# An antibody against a LysR-type domain

A glutamate on one helix sits at the center of this site, ringed by heavy-chain side chains, with a nonpolar patch beside it and more charged residues along the helix. It belongs to our target, a bacterial HTH lysR-type domain-containing protein.

Here is the target: MEYKTTAKLVIQACDKDLPGVFGHGCVLLLQGIAREHSLNRAAKSMGMAYSKAWRIVNEAEGQLGCKLIERDGARGSTLTPAGERAIAVYEELQADINNVIATKANDLIASIKE

And here is our starting antibody Fv: VH: QVQLQESGPGLVKPSETLSLTCTVSGFSEGWYWDHWVRQAPGKGLEWLGVISQVGTTYYNTPFTSRLTISVDTSKNQFSLKLSSVTAADTAVYYCARANPRYFNHWGQGTLVTVSS VL: EIVLTQSPDFQSVTPKEKVTITCRASQSSSTKVHWYQQKPDQSPKLLIKHGSTLMSGIPSRFSGSGSGTDFTLTINSLEAEDAATYYCQQYSKDTWTFGQGTKLEIK

Predicted starting complex, target first:
Amino acid sequence: MEYKTTAKLVIQACDKDLPGVFGHGCVLLLQGIAREHSLNRAAKSMGMAYSKAWRIVNEAEGQLGCKLIERDGARGSTLTPAGERAIAVYEELQADINNVIATKANDLIASIKE
Amino acid sequence: QVQLQESGPGLVKPSETLSLTCTVSGFSEGWYWDHWVRQAPGKGLEWLGVISQVGTTYYNTPFTSRLTISVDTSKNQFSLKLSSVTAADTAVYYCARANPRYFNHWGQGTLVTVSS
Amino acid sequence: EIVLTQSPDFQSVTPKEKVTITCRASQSSSTKVHWYQQKPDQSPKLLIKHGSTLMSGIPSRFSGSGSGTDFTLTINSLEAEDAATYYCQQYSKDTWTFGQGTKLEIK
Repeated sequence: MEYKTTAKLVIQACDKDLPGVFGHGCVLLLQGIAREHSLNRAAKSMGMAYSKAWRIVNEAEGQLGCKLIERDGARGSTLTPAGERAIAVYEELQADINNVIATKANDLIASIKE
Repeated sequence: QVQLQESGPGLVKPSETLSLTCTVSGFSEGWYWDHWVRQAPGKGLEWLGVISQVGTTYYNTPFTSRLTISVDTSKNQFSLKLSSVTAADTAVYYCARANPRYFNHWGQGTLVTVSS
Repeated sequence: EIVLTQSPDFQSVTPKEKVTITCRASQSSSTKVHWYQQKPDQSPKLLIKHGSTLMSGIPSRFSGSGSGTDFTLTINSLEAEDAATYYCQQYSKDTWTFGQGTKLEIK
């Protein structure tokens, strides 16, 4: 029997008083901001309410301890340099996790029946 | 598979501007940074500068007054302009893509000679 | 700004022998170095990322180690095709820096 195994990375500070995570949903919003120059349009493209998108970004900034977006009033939003790095770090870690899963998962799961 | 190809004049006169374009084809996974790196004949690799997907640039300190890197996303191209060149700027120029902090894709390089 | 200093600048080596190339950073950083191979008239090729992670398709005779300021590339059983110039590279504080290179030749 073959299995489909996936994992989604979340990144959290060890301080349990900080809300939320830095996760895949935030990465998608940041990528959308890069394309649209607007958090609102990025949220709309994902079928997400603006208030939820704002909270996701704010909580991720709190978790990482840095600003990921720069607001420019009526001109919309752009990524900060840290925002670009956060996307890239998340994607690299997730890809390495996926590679470990692709290499090890089927054999380990098959061993459950032994 | 991402491929990068440098293009531009191979000969530039002293005091003029060296101008190169890198054309990117194929699929690139993830967030990336596009760089220019050069290598003088018989010498080592020298990082010149970088542009991100959103247009943020960083230049190596000796080049900050002379170097401009720009991107044209509609053409999948990014470009180098190096002003006020001298013979010391004669080199093979590489475009390269980093994801995120190491150079995993390189163009083949193009020799630019600065000579009268 | 970080300066990467490689050692040696040049080495003539016998096939099947172990080769060690070092890369020393002028300052400690939380990042590690990446290693590249460049053969004559070719573009550099990434061998090892993050100090020790071997890239796909690179022979297992290549390995990397180190942290802080001191990094090492090792070729455990040198083959003739390994004659090339090797560079370390590090990212720190929005700057990408290369070592000066180490040229390996086969005796």

Every structure and binding change is a model's prediction, not a measurement. Antibody residues carry H: or L: for heavy or light, numbered sequentially along each chain. Target residues, like our glutamate E84, have no prefix. Each candidate is built from the best design so far, the template.

## The charged face of the helix

We begin with H:S52->A/H:Y102->F. The serine hydrogen-bonds to E84, while the tyrosine bonds to E92 and rests against it. If the binder acquires both substitutions, the complex is predicted to be far less stable. No reliable pose emerges. Each change removes a bonding hydroxyl, so either could be responsible.

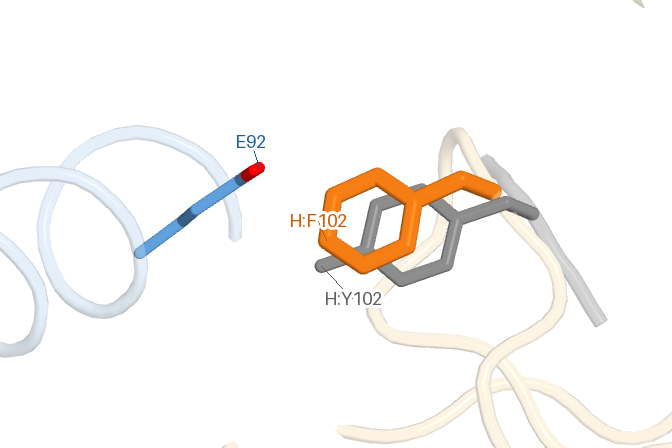
H:Y102->F beside E92, with the old side chain gray, the new one orange and the target blue. The close-ups each come from a single predicted structure, whose polar contacts are dashed; the text goes by what most predictions agree on, which may be fewer bonds.

Next is H:G30->V/H:Y58->M. The glycine grazes E91, and the tyrosine grazes P81 and R85. Incorporating the pair is expected to reduce affinity sharply. The antibody's placement becomes uncertain, which such faint contacts hardly explain.

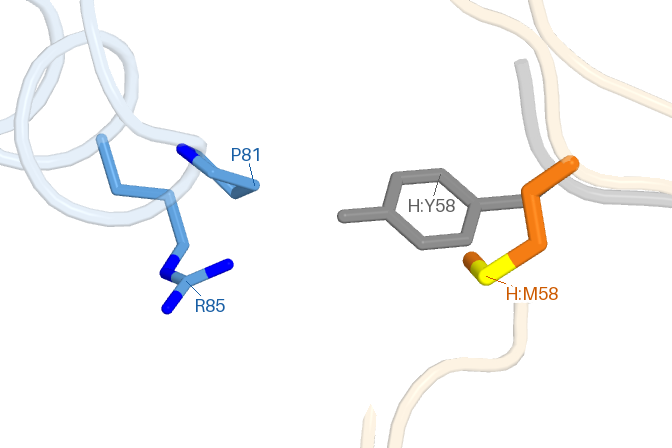
H:Y58->M near P81 and R85, laid onto the earlier pose.

H:G30->P/L:Y91->K changes that glycine again, along with a tyrosine that brushes R85. This candidate is modelled as much the weaker binder, with no dependable pose. Perhaps CDR-H1 needs glycine's flexibility, or the lysine repels R85.

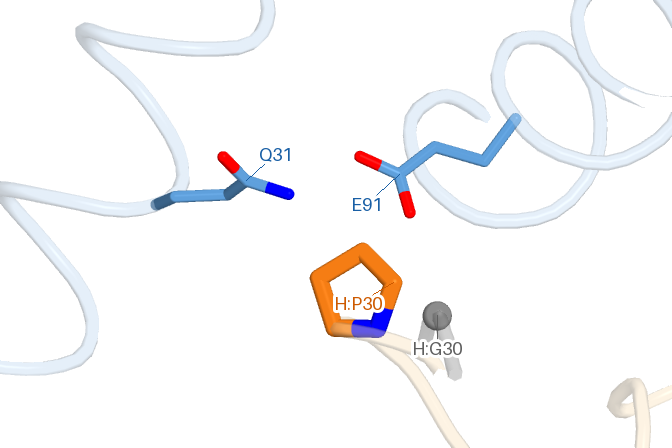
H:G30->P beside Q31 and E91.

H:S52->T/L:D94->I replaces the serine bonded to E84 and an aspartate salt-bridged to R85. The prediction classes it as strongly affinity-reducing. There is no trustworthy complex to inspect, but isoleucine cannot form that bridge, and threonine's methyl may crowd E84.

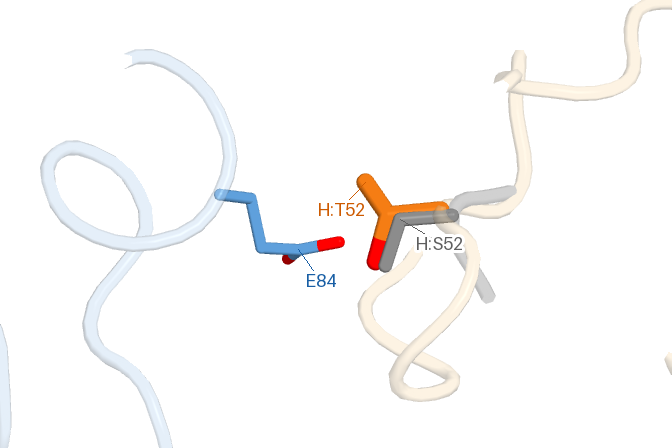
H:S52->T at E84, laid onto the earlier pose.

## CDR-H1 and the nonpolar patch

Now consider H:W31->Y/L:S52->N. The tryptophan lies against Q31, A34, L79, E84, I87 and A88, and hydrogen-bonds to E84 and, through its backbone, E91. The serine has no lasting contact. The computed effect on binding is favorable, and this becomes the template.

The tyrosine keeps the E84 bond and covers A34, L79, E84 and I87, while L:N52 stays disengaged. H:W33 loses R85 and A88, and H:Y102 loses its E92 bond. These thinner contacts don't explain the gain, and neither substitution can be credited alone.

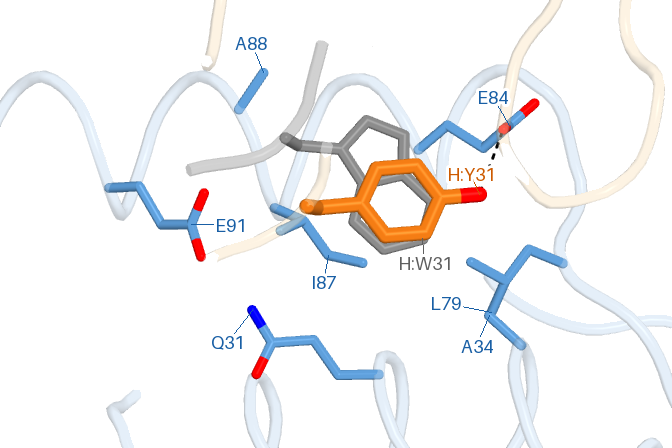
H:W31->Y among A34, L79, E84 and I87.

H:Y31->R/H:W33->H replaces that new tyrosine and a tryptophan resting on E84. With these substitutions, we expect a far less stable complex. The antibody finds no convincing position. Arginine's charge probably suits L79 and I87 poorly, and histidine offers less surface than tryptophan.

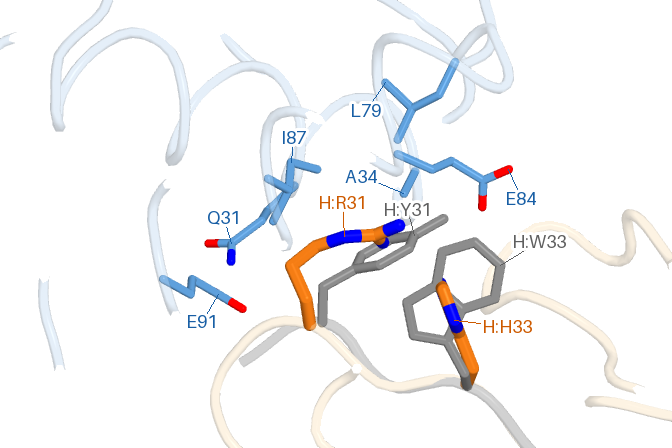
H:Y31->R/H:W33->H near L79, E84 and I87, laid onto the earlier pose.

H:W33->Y/H:R101->L changes the same tryptophan and an arginine that skims R85, A88, V89 and E92. Incorporating them reduces predicted affinity. The tyrosine only grazes E84, R85 and A88, and the leucine holds no steady contact. The smaller ring may fit loosely, or the lost positive charge may matter near E92.

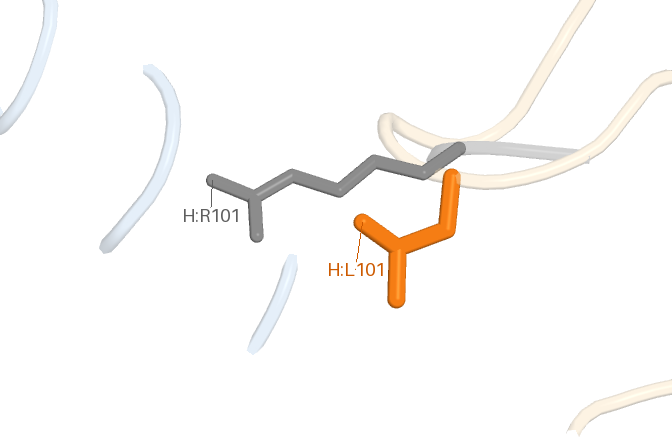
H:R101->L, with the old binder laid onto the new pose and no target residue close enough to draw.

In H:Y31->I/H:V54->N, we exchange the tyrosine on the patch and a valine touching A34 and E84. This variant is predicted to bind far more weakly than the template.

The pose shifts, and isoleucine reaches only E84 and I87. The asparagine bonds to the L79 backbone and, through its own backbone, to E84. H:W33 gains P81, R85 and an E84 bond, but H:S52 and H:T56 lose their bonds to E84. The new contacts apparently cannot replace the original arrangement.

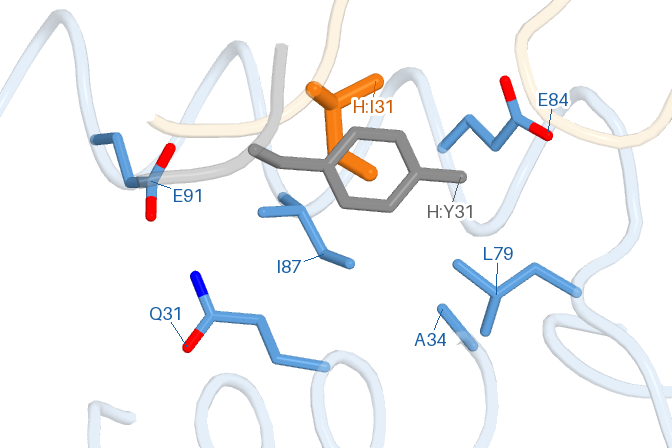
H:Y31->I amid L79, E84 and I87.

## CDR-H3 and the surface around A88

H:P100->S/L:D94->E alters a proline resting on A88 and the aspartate paired with R85. It is computed to be strongly affinity-reducing, and the pose is unresolved. Serine may give up useful nonpolar contact, while glutamate keeps the charge but could be too long.

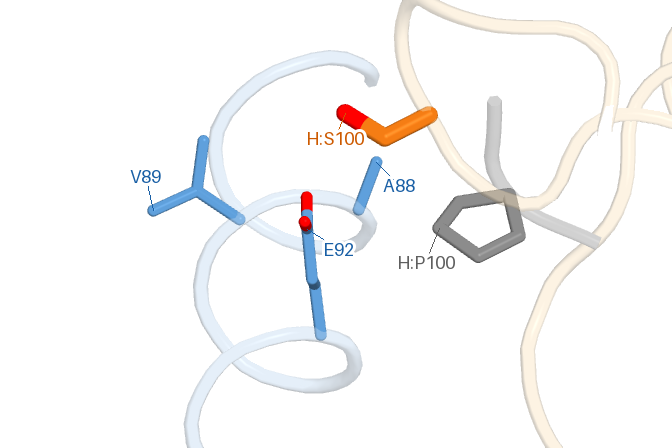
H:P100->S near A88, V89 and E92.

H:T56->N/H:P100->F changes that proline and a threonine bonded to E84. The predicted effect is favorable, so both substitutions enter the template.

Asparagine keeps the E84 bond, and phenylalanine spreads across R85, A88 and V89. H:W33 regains A88, H:Y102 bonds to E92 again and L:K49 bridges to it, although H:Y31 loses A34. Broader nonpolar coverage of the helix is a plausible reason, but the asparagine may contribute too.

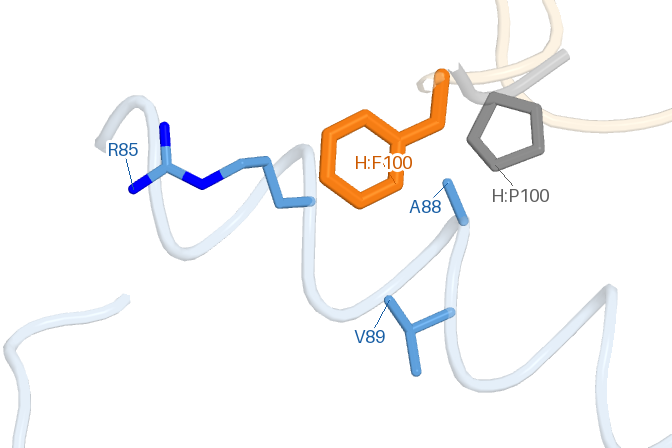
H:P100->F against R85, A88 and V89, with the old binder laid onto the new pose.

## The aromatic residues around E84

Take H:Y31->W/H:W33->F. The tyrosine now touches L79, E84 and I87, bonding to E84 and, by its backbone, E91. The tryptophan covers E84, R85 and A88. Once the binder acquires this pair, the modelled complex is far less stable.

The antibody sits differently. H:W31 meets L28, Q31, G32, R35, S45 and M46 and bonds to the L28 backbone, while H:F33 lies on R35. Both rings have left E84, which probably accounts for the loss.

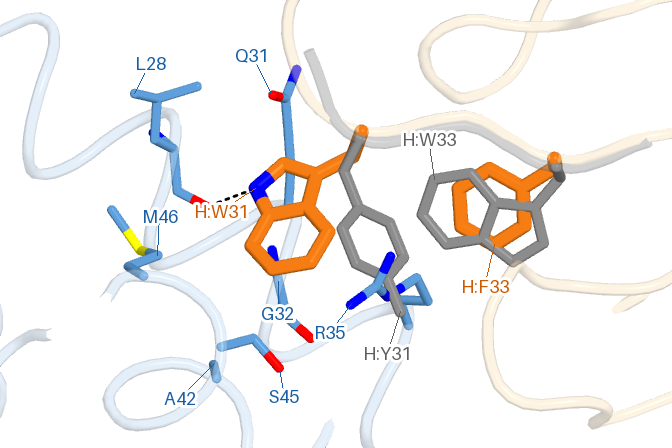
H:Y31->W/H:W33->F near L28, R35 and M46, with the old binder laid onto the new pose.

H:Y31->W/L:T31->N pairs the same tyrosine substitution with one at a threonine lacking steady contact. Incorporating these boosts predicted affinity, giving us a new template.

Tryptophan keeps the tyrosine's contacts and adds Q31, A34 and A88, while L:N31 stays disengaged. H:V54 trades A34 for a backbone bond to E84. The larger ring may fill the patch better here. Yet the reverse swap accompanied an earlier gain, so the surrounding residues or the light-chain changes probably matter.

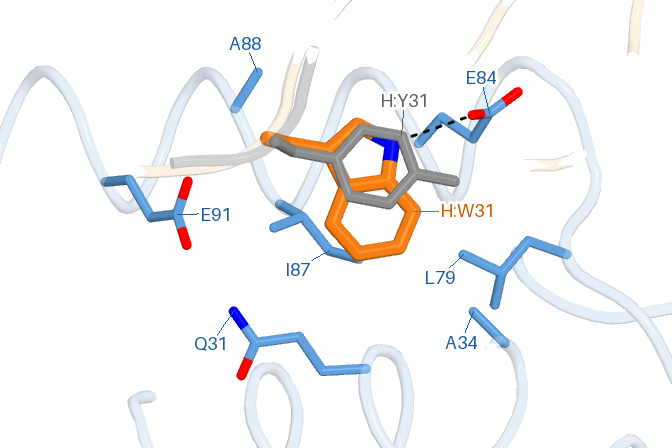
H:Y31->W among Q31, A34, L79, E84, I87 and A88.

H:W31->I/H:F100->D replaces that tryptophan and the phenylalanine, now resting on R85 and V89. This candidate is expected to be much the weaker binder. No clear pose survives, plausibly because both aromatic surfaces are gone and a carboxylate is brought near E92.

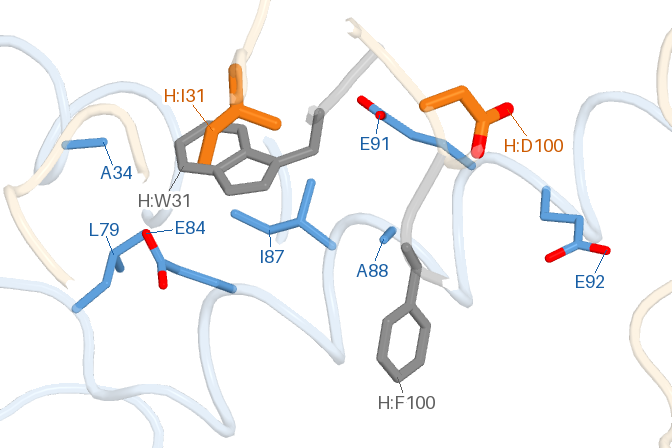
H:W31->I/H:F100->D near L79, E84, A88 and E92.

H:W33->F/H:N56->T changes the tryptophan over E84, R85 and A88 and the asparagine bonded to E84. Its predicted class is strongly affinity-reducing.

The antibody slides, H:F33 lands on R35, H:T56 disengages, and H:W31 and H:V54 lose their E84 bonds. Threonine served in earlier templates, and both H:F33 candidates move to R35, so suspicion falls on the loss of H:W33.

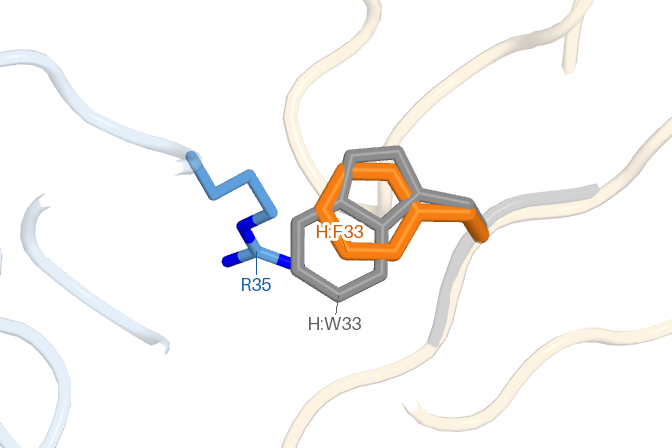
H:W33->F at R35, with the old binder laid onto the new pose.

## The acidic stretch from E91 to D96

H:G30->K/H:W31->H replaces the glycine grazing E91 and the patch-covering tryptophan, whose backbone bonds to E91. The computed effect on binding is severely detrimental, leaving no credible pose. Histidine may be too small and polar for the patch, and the loop may again miss its glycine.

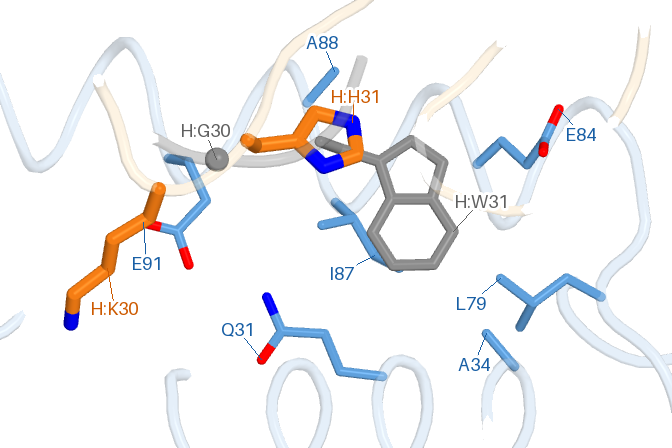
H:G30->K/H:W31->H near L79, E84, I87 and E91.

With H:Q53->G/L:K49->H, we change a glutamine whose backbone bonds to E84 and a framework lysine bridging E92 and D96. Given both substitutions, the complex is predicted to be far less stable. In a different pose, the glycine merely brushes R35, and the histidine E91. Mostly neutral histidine probably cannot sustain the salt bridges, and glycine may loosen CDR-H2.

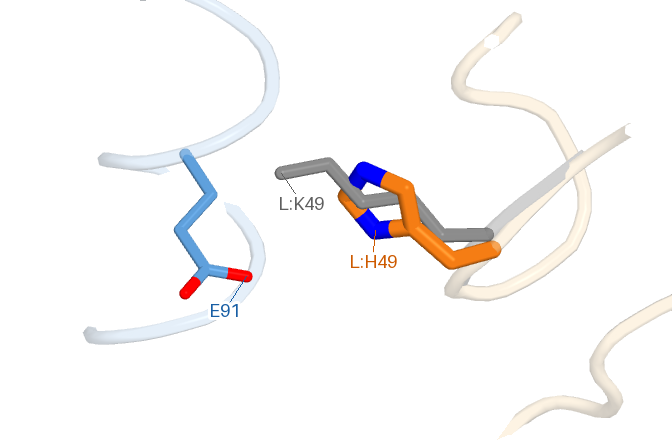
L:K49->H near E91, with the old binder laid onto the new pose.

## The whole interface

The best design carries H:T56->N/H:P100->F/L:T31->N/L:S52->N, with H:W31 restored. It is predicted to bind far better than the start, with a confidently modelled interface.

Here is its sequence: VH: QVQLQESGPGLVKPSETLSLTCTVSGFSEGWYWDHWVRQAPGKGLEWLGVISQVGNTYYNTPFTSRLTISVDTSKNQFSLKLSSVTAADTAVYYCARANFRYFNHWGQGTLVTVSS VL: EIVLTQSPDFQSVTPKEKVTITCRASQSSSNKVHWYQQKPDQSPKLLIKHGNTLMSGIPSRFSGSGSGTDFTLTINSLEAEDAATYYCQQYSKDTWTFGQGTKLEIK

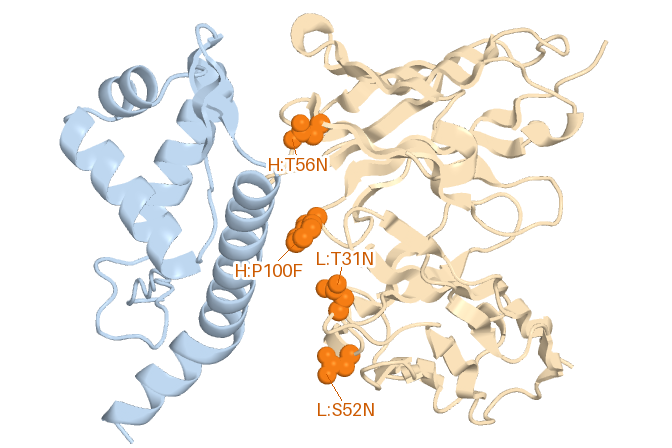
The final complex, with the target pale blue, the binder pale orange and side chains that differ from the start as orange spheres.

So what does this target want? Substitutions come in pairs throughout, so single-position preferences remain inferences. The predictions favor surrounding E84 with hydrogen-bond donors: the side chains of H:W31, H:S52 and H:N56, and the backbones of H:Q53 and H:V54. They favor tryptophan or tyrosine at H:31 over L79 and I87, tryptophan at H:33, and phenylalanine at H:100 against R85 and V89. Charges are best matched, L:D94 with R85 and L:K49 with E92 and D96, while H:Y102 and L:H50 bond to E92.

They disfavor candidates that shrink H:W33, put isoleucine, histidine or arginine at H:31, replace H:G30 or H:S52, or disturb the salt bridges.